Researcher: An isoleucine on one helix of our target, a bacterial DUF3150 domain-containing protein, meets a phenylalanine from each chain of the starting antibody Fv.

Target: GLDDRVSGMGHTLFREVARDANELFERSVAGKNQISQRALNPLKRLRDKLDGLSFLDHRVQPMVEAMDNLFVRLPKTGPVTDNLYHELMATILILSDPDKMRMHGEGQLD

Starting Fv: VH: EVQLVESGPSLVKPSQTLSLTCSVTGDSITSGSWNWIRKFPGNKLEFMGYIDYKGRARYKPSLKSRISITRDTSKNQYFLQLNSVTAEDTATYYCARSFGALPYFPSPLHYWGQGTSVTVSS VL: DIQMTQTTSSLSASLGDGITISCRASQDVSDFLNWYQQKPDGTVKLLIYYKWILHSGVPSRFSGSGSGTDYSLTISNLEQEDIATYFCQQTYRFPPTFGGGTKLEIK

Predicted starting complex, target first:
């Protein structure tokens, strides 16, 4: 039925996000101890994709909120280092794994 | 660069409220999540709760009825209140900073204070 | 709550050796597994988070491995400064919970 198709679209959404996040990790993050400003635009576009598709799966809204909170704290120039590097890394790693992203969105404890 | 310092009484009588302060320098408590952890005699660690960047607190269920975590953003401090203490609350209490960008997953405890020893005894 | 078990409570090794500390969870924690070091003076530092990511300033001789319910911390080329108690912690389900600790001594 419709619920099955909507759920299937949600799985596709998470896999597309995971693929894009994995590409971002490999291209811009792997083997480095900081994250350059060039990596941030792809991540912001990924945030926009999630937000624009939130109608299909409500579990994306908590991640979009978390990403927005992180983005307002990032430096406007220069690499992302130290505390913000660790927060950005954790965000990318969760985005790259559909199961972990769905769990974040479910809030696991309400 | 981030520094957390716990302060408060070292001795509290049973049935009273334990009140501790964590003073934070080098980062704003309006970013990340700010935690309380305690270590019992015998070296067992227990997570107690946190307050996040929006001021929302979350508590370990077994403590929920007697714990309160609050903050004062103007002083860059956050607080633990633990009501109705007993000898079993004797522990070293730590404040700790998590990055907190992901409020629905418990976060690693990236930076810890030095700890403050609290004894509950008559 | 997810129970975290470190079956080895203490461990002795020689300088220069490698050691492995085990941690088992009562259910899958999907790599949300952290390691902390508590020095004899009581100070606590994060070593590894999300199974394998080294926190800032942690030497590369520390590494993490495992999956599902079984995780390990490996310390190679042991140094005097590694004398500490090591705790695992899961952050997959609230509340986060710690293992009982493994005390490392250098003989």
């Amino acid at each position: 039925g419709l619920d099955d198709r909507v759920s299937g679209m949600g799985h596709t959404l998470f896999r597309e996000v995971a693929r894009d996040a994995n590409e971002l990790f490999e291209r811009s993050v792997a083997g480095k101890n900081q994250i350059s400003q060039r990596a941030l635009n792809p991540l912001k576009r990924l945030r926009d994709k999630l937000d624009g598709l939130s109608f299909l799966d409500h579990r994306v809204q908590p991640m979009v909120e978390a990403m927005d909170n992180l983005f307002v704290r990032l430096p406007k120039t220069g690499p992302v280092t130290d505390n913000l590097y660790h927060e950005l890394m954790a965000t990318i790693l969760i985005l790259s794994d559909p199961d972990k992203m769905r769990m974040h969105g479910e809030g696991q404890l309400d | 660069e981030v520094q957390l310092v716990e302060s408060g009484p070292s001795l509290v009588k049973p049935s009273q409220t334990l009140s501790l302060t964590c003073s934070v320098t080098g980062d704003s408590i309006t970013s990340g999540s700010w935690n309380w952890i305690r270590k019992f005699p015998g070296n067992k660690l227990e997570f107690m709760g946190y307050i996040d960047y929006k001021g929302r607190a979350r508590y370990k269920p077994s403590l929920k009825s007697r714990i309160s975590i609050t903050r004062d953003t103007s002083k860059n401090q956050y607080f633990l209140q633990l009501n109705s203490v007993t000898a079993e609350d004797t522990a070293t209490y730590y404040c700790a900073r998590s990055f907190g960008a992901l409020p629905y997953f418990p976060s690693p405890l990236h930076y810890w204070g030095q700890g403050t020893s609290v004894t509950v005894s008559s | 709550d997810i129970q975290m078990t470190q079956t080895t409570s203490s461990l002795s090794a020689s300088l220069g050796d490698g050691i492995t500390i085990s941690c088992r969870a009562s259910q899958d924690v999907s790599d949300f597994l952290n390691w902390y070091q508590q020095k004899p003076d009581g100070t606590v530092k994060l070593l590894i988070y999300y199974k394998w990511i080294l926190h800032s300033g942690v030497p590369s001789r520390f590494s993490g491995s495992g999956s599902g319910t079984d995780y390990s911390l490996t310390i190679s080329n042991l140094e005097q400064e590694d004398i500490a108690t090591y705790f695992c912690q899961q952050t997959y389900r609230f509340p986060p919970t710690f293992g009982g600790g493994t005390k490392l001594e250098i003989k």

What is the evidence on binding?

Modeller: Every structure and binding verdict here is computed, not measured. Each step is compared with the best design so far, and only predicted gains carry forward. Numbering is sequential along each chain. HC and LC mark the antibody's heavy and light chains; unmarked residues are the target's, like that isoleucine, I94.

Researcher: The first step is LC F94N, in CDR-L3, where the phenylalanine has no steady target contact. What happens?

Modeller: The design is predicted to bind much more tightly, so the substitution stays. The asparagine has no steady contact either, leaving the gain unexplained.

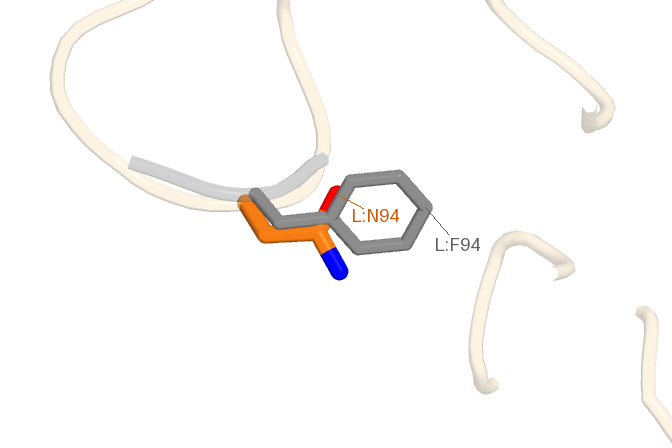
LC F94N, old side chain gray and new orange, with no target residue (blue in other close-ups) near enough to draw. These views use one predicted model apiece and draw its polar contacts as dashes; some don't hold up in repeat predictions, and the text doesn't count them.

Researcher: What about LC F32Q with LC H55T? The phenylalanine rests against K100, and the histidine grazes N83 and H86.

Modeller: A large predicted loss. The glutamine hydrogen-bonds to D97 and K100 and the threonine skims H86, but the pose shifts and HC P106 leaves I94. Polar bonds may not repay lost nonpolar packing, though either substitution could be responsible.

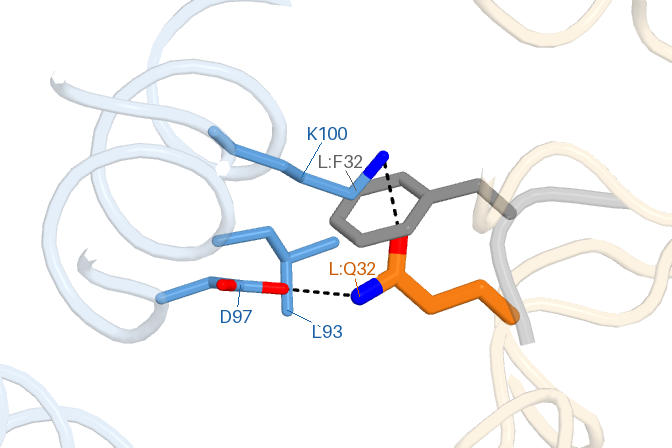
LC F32Q with L93, D97 and K100.

Researcher: And LC H55Y with HC Y104P, whose tyrosine only brushes H104?

Modeller: The pair is predicted to improve binding and is kept. The proline has no steady contact, while LC Y55 hydrogen-bonds to N83 and lies against H86. In the shifted pose, HC A101's backbone bonds to E87. Tyrosine's longer reach and a stiffer CDR-H3 could both contribute.

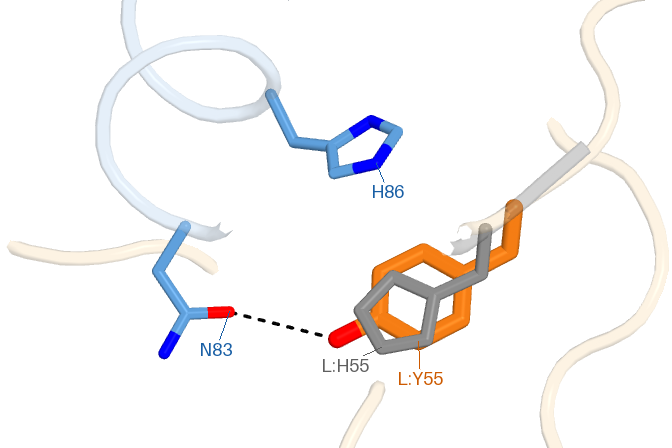
LC H55Y with N83 and H86.

Researcher: Next come HC R56K and HC F99L. The arginine forms a salt bridge with E65; the phenylalanine covers H86, E87 and A90.

Modeller: The predicted effect is strongly negative. The lysine loses the bridge, the leucine misses A90, and HC A101's bond to E87 goes. Shorter side chains may reach these partners less well.

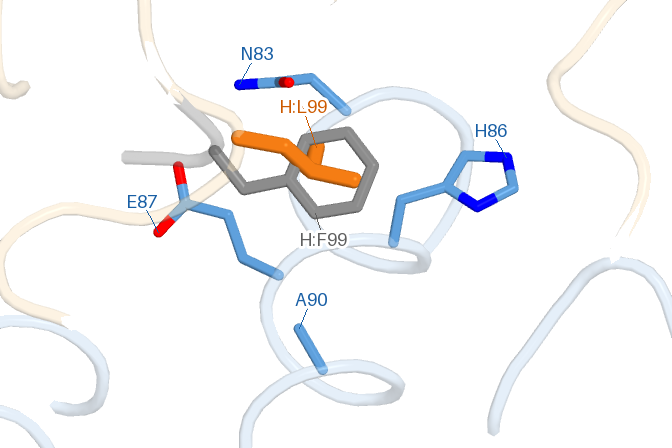
HC F99L with N83, H86, E87 and A90.

Researcher: Suppose HC F99L comes with LC R93S, where the arginine lies against M103?

Modeller: That design is much less likely to bind, by the model. The leucine again misses A90, and the serine only grazes K100 and M103, probably being too short to cover the methionine.

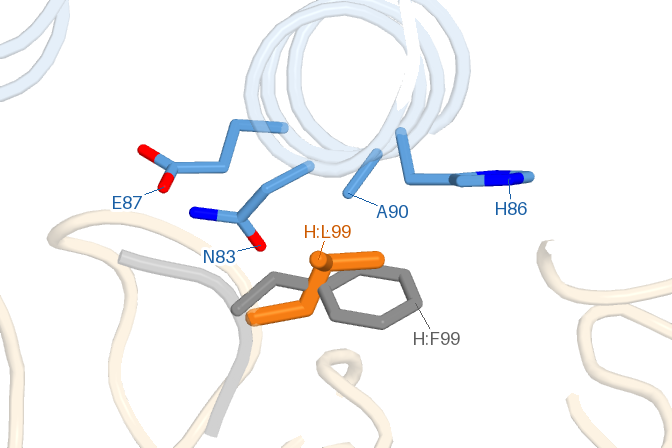
HC F99L with N83, H86, E87 and A90.

Researcher: What does HC F99L do alone to that H86, E87 and A90 patch?

Modeller: It is predicted to impair binding. The leucine holds only H86, and bonds to E87, Q108 and D110 vanish elsewhere. The ring seems to fill this pose better. The milder loss suggests that HC R56K and LC R93S each added harm.

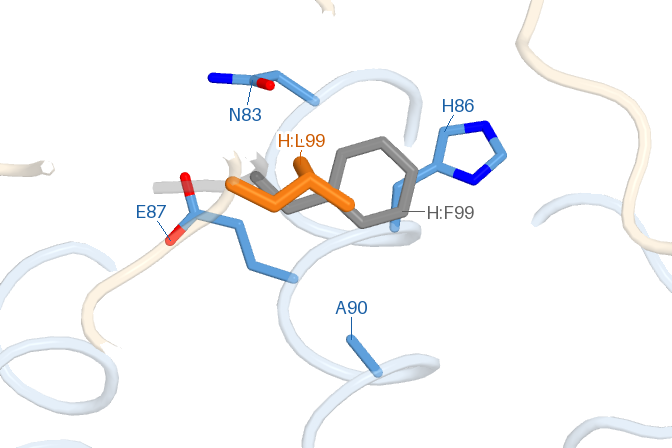
HC F99L with N83, H86, E87 and A90.

Researcher: And HC F99L with HC K54S, whose lysine forms a salt bridge with E65?

Modeller: Again a predicted loss. The serine has no steady contact and the leucine holds only E87. The result resembles HC F99L alone, so this bridge may matter little.

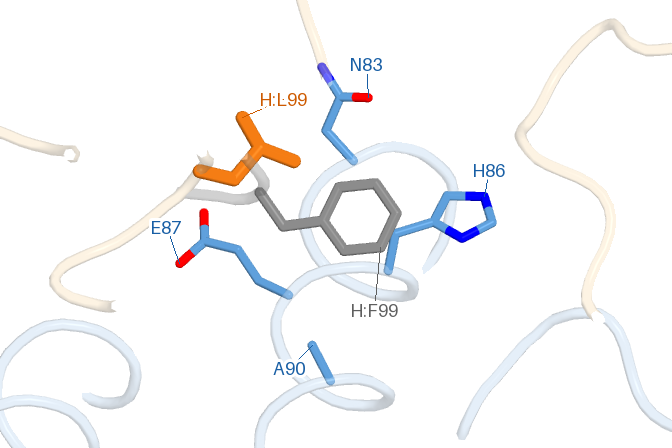
HC F99L with N83, H86, E87 and A90.

Researcher: Now HC F99L with LC W52N? That CDR-L2 tryptophan leans on F25.

Modeller: This combination is predicted to bind more tightly and becomes the best design so far. The asparagine makes no steady contact, but the pose shifts. The leucine now spans H86, E87 and A90, and the backbones of HC T30 and HC S31 bond to N69 and R73. Since HC F99L alone is a predicted loss, LC W52N makes the difference, perhaps because removing a bulky ring lets the antibody settle differently.

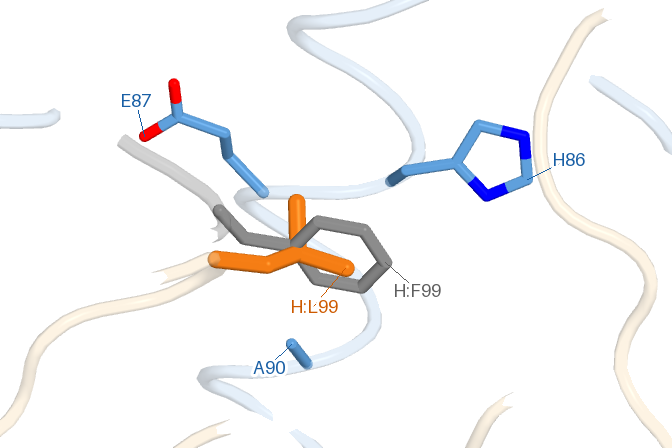
HC F99L with H86, E87 and A90.

Researcher: How does HC P103A fare? The proline lightly touches P62, M63 and A66.

Modeller: Binding is predicted to be weaker. The alanine grazes H104 and Q108 instead, while HC L102 leaves T91 and L95, and HC F105 leaves M63. Proline's rigid backbone probably positions these hydrophobic neighbours.

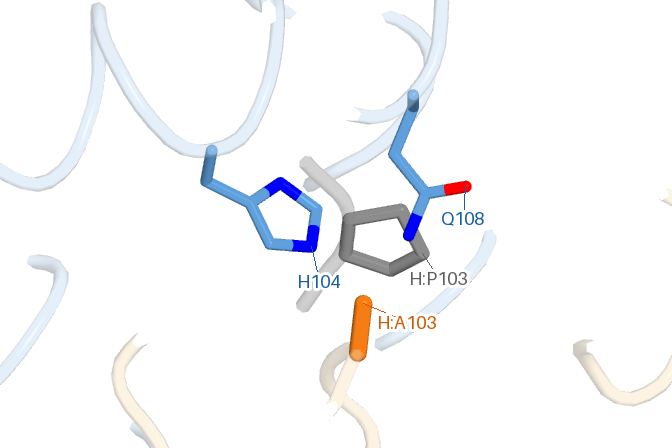
HC P103A with H104 and Q108.

Researcher: Take HC L99K with HC P106N. The leucine covers H86, E87 and A90; the proline skims I94 and K100.

Modeller: Together they are predicted to impair binding severely. The asparagine meets I94 and bonds to K100, but the lysine merely brushes N83, and the shifted pose loses the CDR-H1 bonds to N69 and R73. Either the added charge or a looser loop could be the cause.

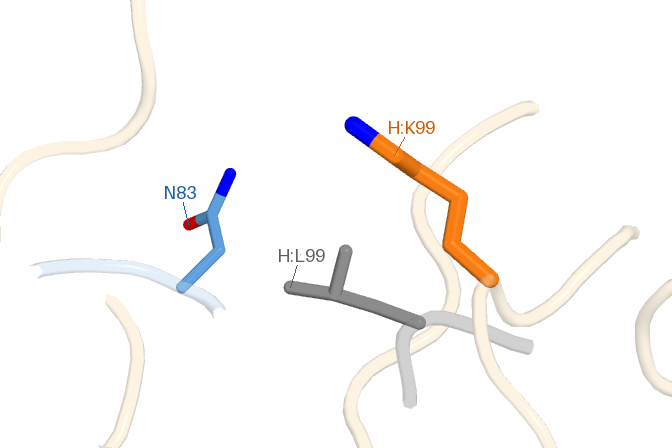
HC L99K with N83.

Researcher: What of LC R93L, at the arginine beside M103?

Modeller: The predicted loss is large. Leucine still contacts M103, yet the distant CDR-H1 bonds disappear. Nonpolar contact alone seems insufficient; arginine's length or charge may matter, but the local contacts don't explain it.

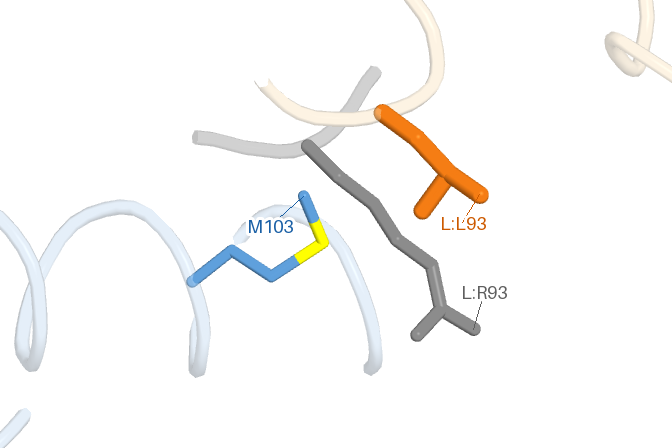
LC R93L with M103.

Researcher: And HC F105Y? The phenylalanine nestles among M63, I94, K100, M101, H104 and L109.

Modeller: It is predicted to bind far more weakly. The tyrosine only grazes M103 and H104, and LC Y92 loses its backbone bond to K100. In this setting, the largely nonpolar pocket apparently accommodates a hydroxyl poorly.

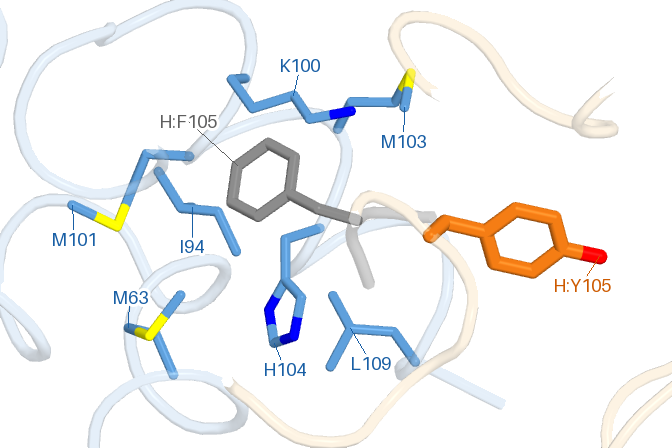
HC F105Y with M63, I94, K100, M101, M103, H104 and L109.

Researcher: What follows from HC R58H, where the arginine just reaches P62 and D110?

Modeller: Predicted binding is essentially unchanged, so the arginine stays. The histidine rests on L109, suggesting some latitude at this edge.

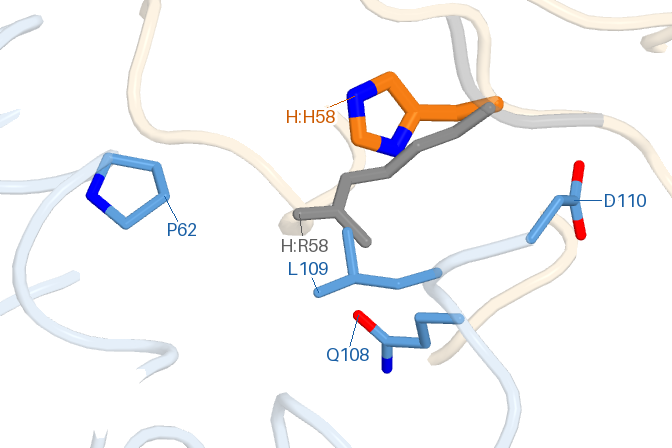
HC R58H with P62, Q108, L109 and D110.

Researcher: Say HC F105Y, in that pocket, comes with HC S31N? The serine touches R73 and bonds to it through its backbone.

Modeller: The predicted effect is neutral, and neither is kept. The asparagine touches R73 without the bond. The tyrosine now sits against M63, I94 and K100, hydrogen-bonding to K100's backbone. HC S31N thus seems to offset the tyrosine's cost, perhaps through a fit that gives the hydroxyl a partner.

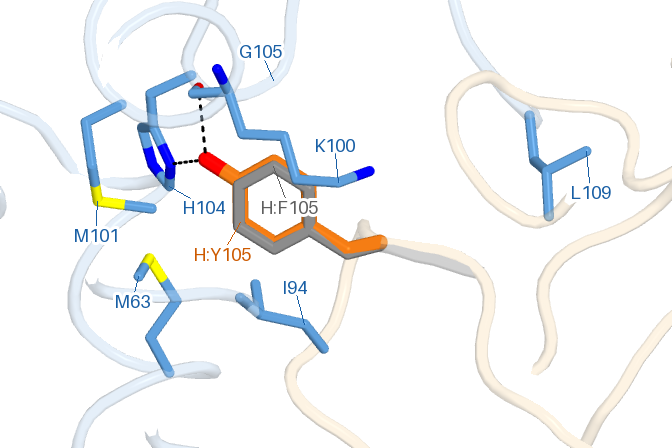
HC F105Y with M63, I94, K100, M101, H104, G105 and L109.

Researcher: And HC S31N, beside R73, with LC T91D? The threonine's backbone bonds to K100.

Modeller: The design is about as likely to bind, by the model, and neither carries forward. The asparagine still touches R73, and the aspartate keeps the backbone bond, which needs no particular side chain. No salt bridge to K100 appears.

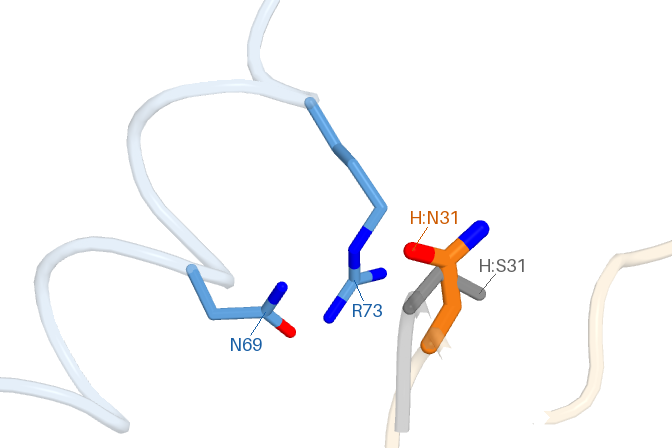
HC S31N with N69 and R73.

Researcher: What about HC L99N with LC S56K? The leucine lies over H86, E87 and A90, and the serine hydrogen-bonds to N83 and H86.

Modeller: The predicted effect is heavily negative. The pose is too uncertain to read contacts from. Losing nonpolar cover or crowding a small polar site could each be to blame.

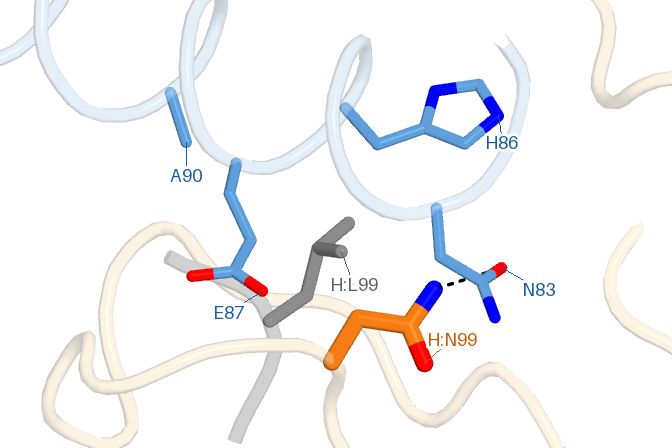
HC L99N with N83, H86, E87 and A90.

Researcher: Which design is best overall?

Modeller: The one carrying HC F99L, HC Y104P, LC W52N, LC H55Y and LC F94N. It has a confidently modelled interface and is predicted to bind much more tightly than the start.

Its sequence: VH: EVQLVESGPSLVKPSQTLSLTCSVTGDSITSGSWNWIRKFPGNKLEFMGYIDYKGRARYKPSLKSRISITRDTSKNQYFLQLNSVTAEDTATYYCARSLGALPPFPSPLHYWGQGTSVTVSS VL: DIQMTQTTSSLSASLGDGITISCRASQDVSDFLNWYQQKPDGTVKLLIYYKNILYSGVPSRFSGSGSGTDYSLTISNLEQEDIATYFCQQTYRNPPTFGGGTKLEIK

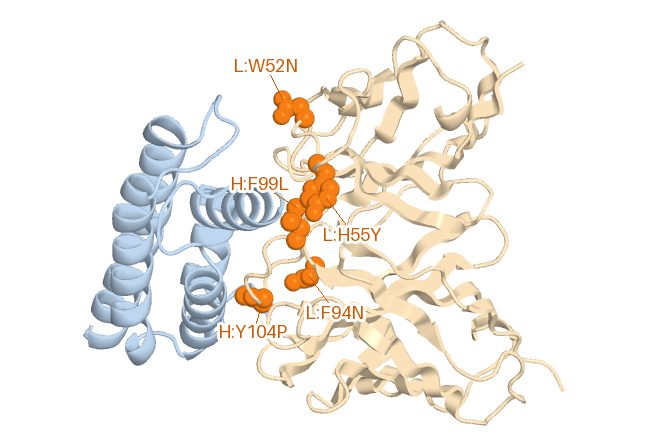
The final complex, target pale blue and binder pale orange, with side chains that differ from the start as orange spheres.

Researcher: So what does this target want?

Modeller: The predictions favor a hydrophobic CDR-H3, with HC L102 and HC F105 against M63 and I94 and a proline between them. HC 99 should be nonpolar over H86, E87 and A90, with phenylalanine or leucine preferred according to the pose.

Around that core, they favor aromatic LC F32 near I94 and K100, hydrogen-bonding LC Y55 and LC S56 at N83 and H86, and arginines at HC 56 for E65 and LC 93 for M103. Several of these preferences rest on paired substitutions. Small, polar asparagine does better than the original rings at LC 94 and, alongside HC L99, at LC 52.

They argue against loosening CDR-H3, replacing those arginines, or adding polar groups to the hydrophobic core without a bonding partner.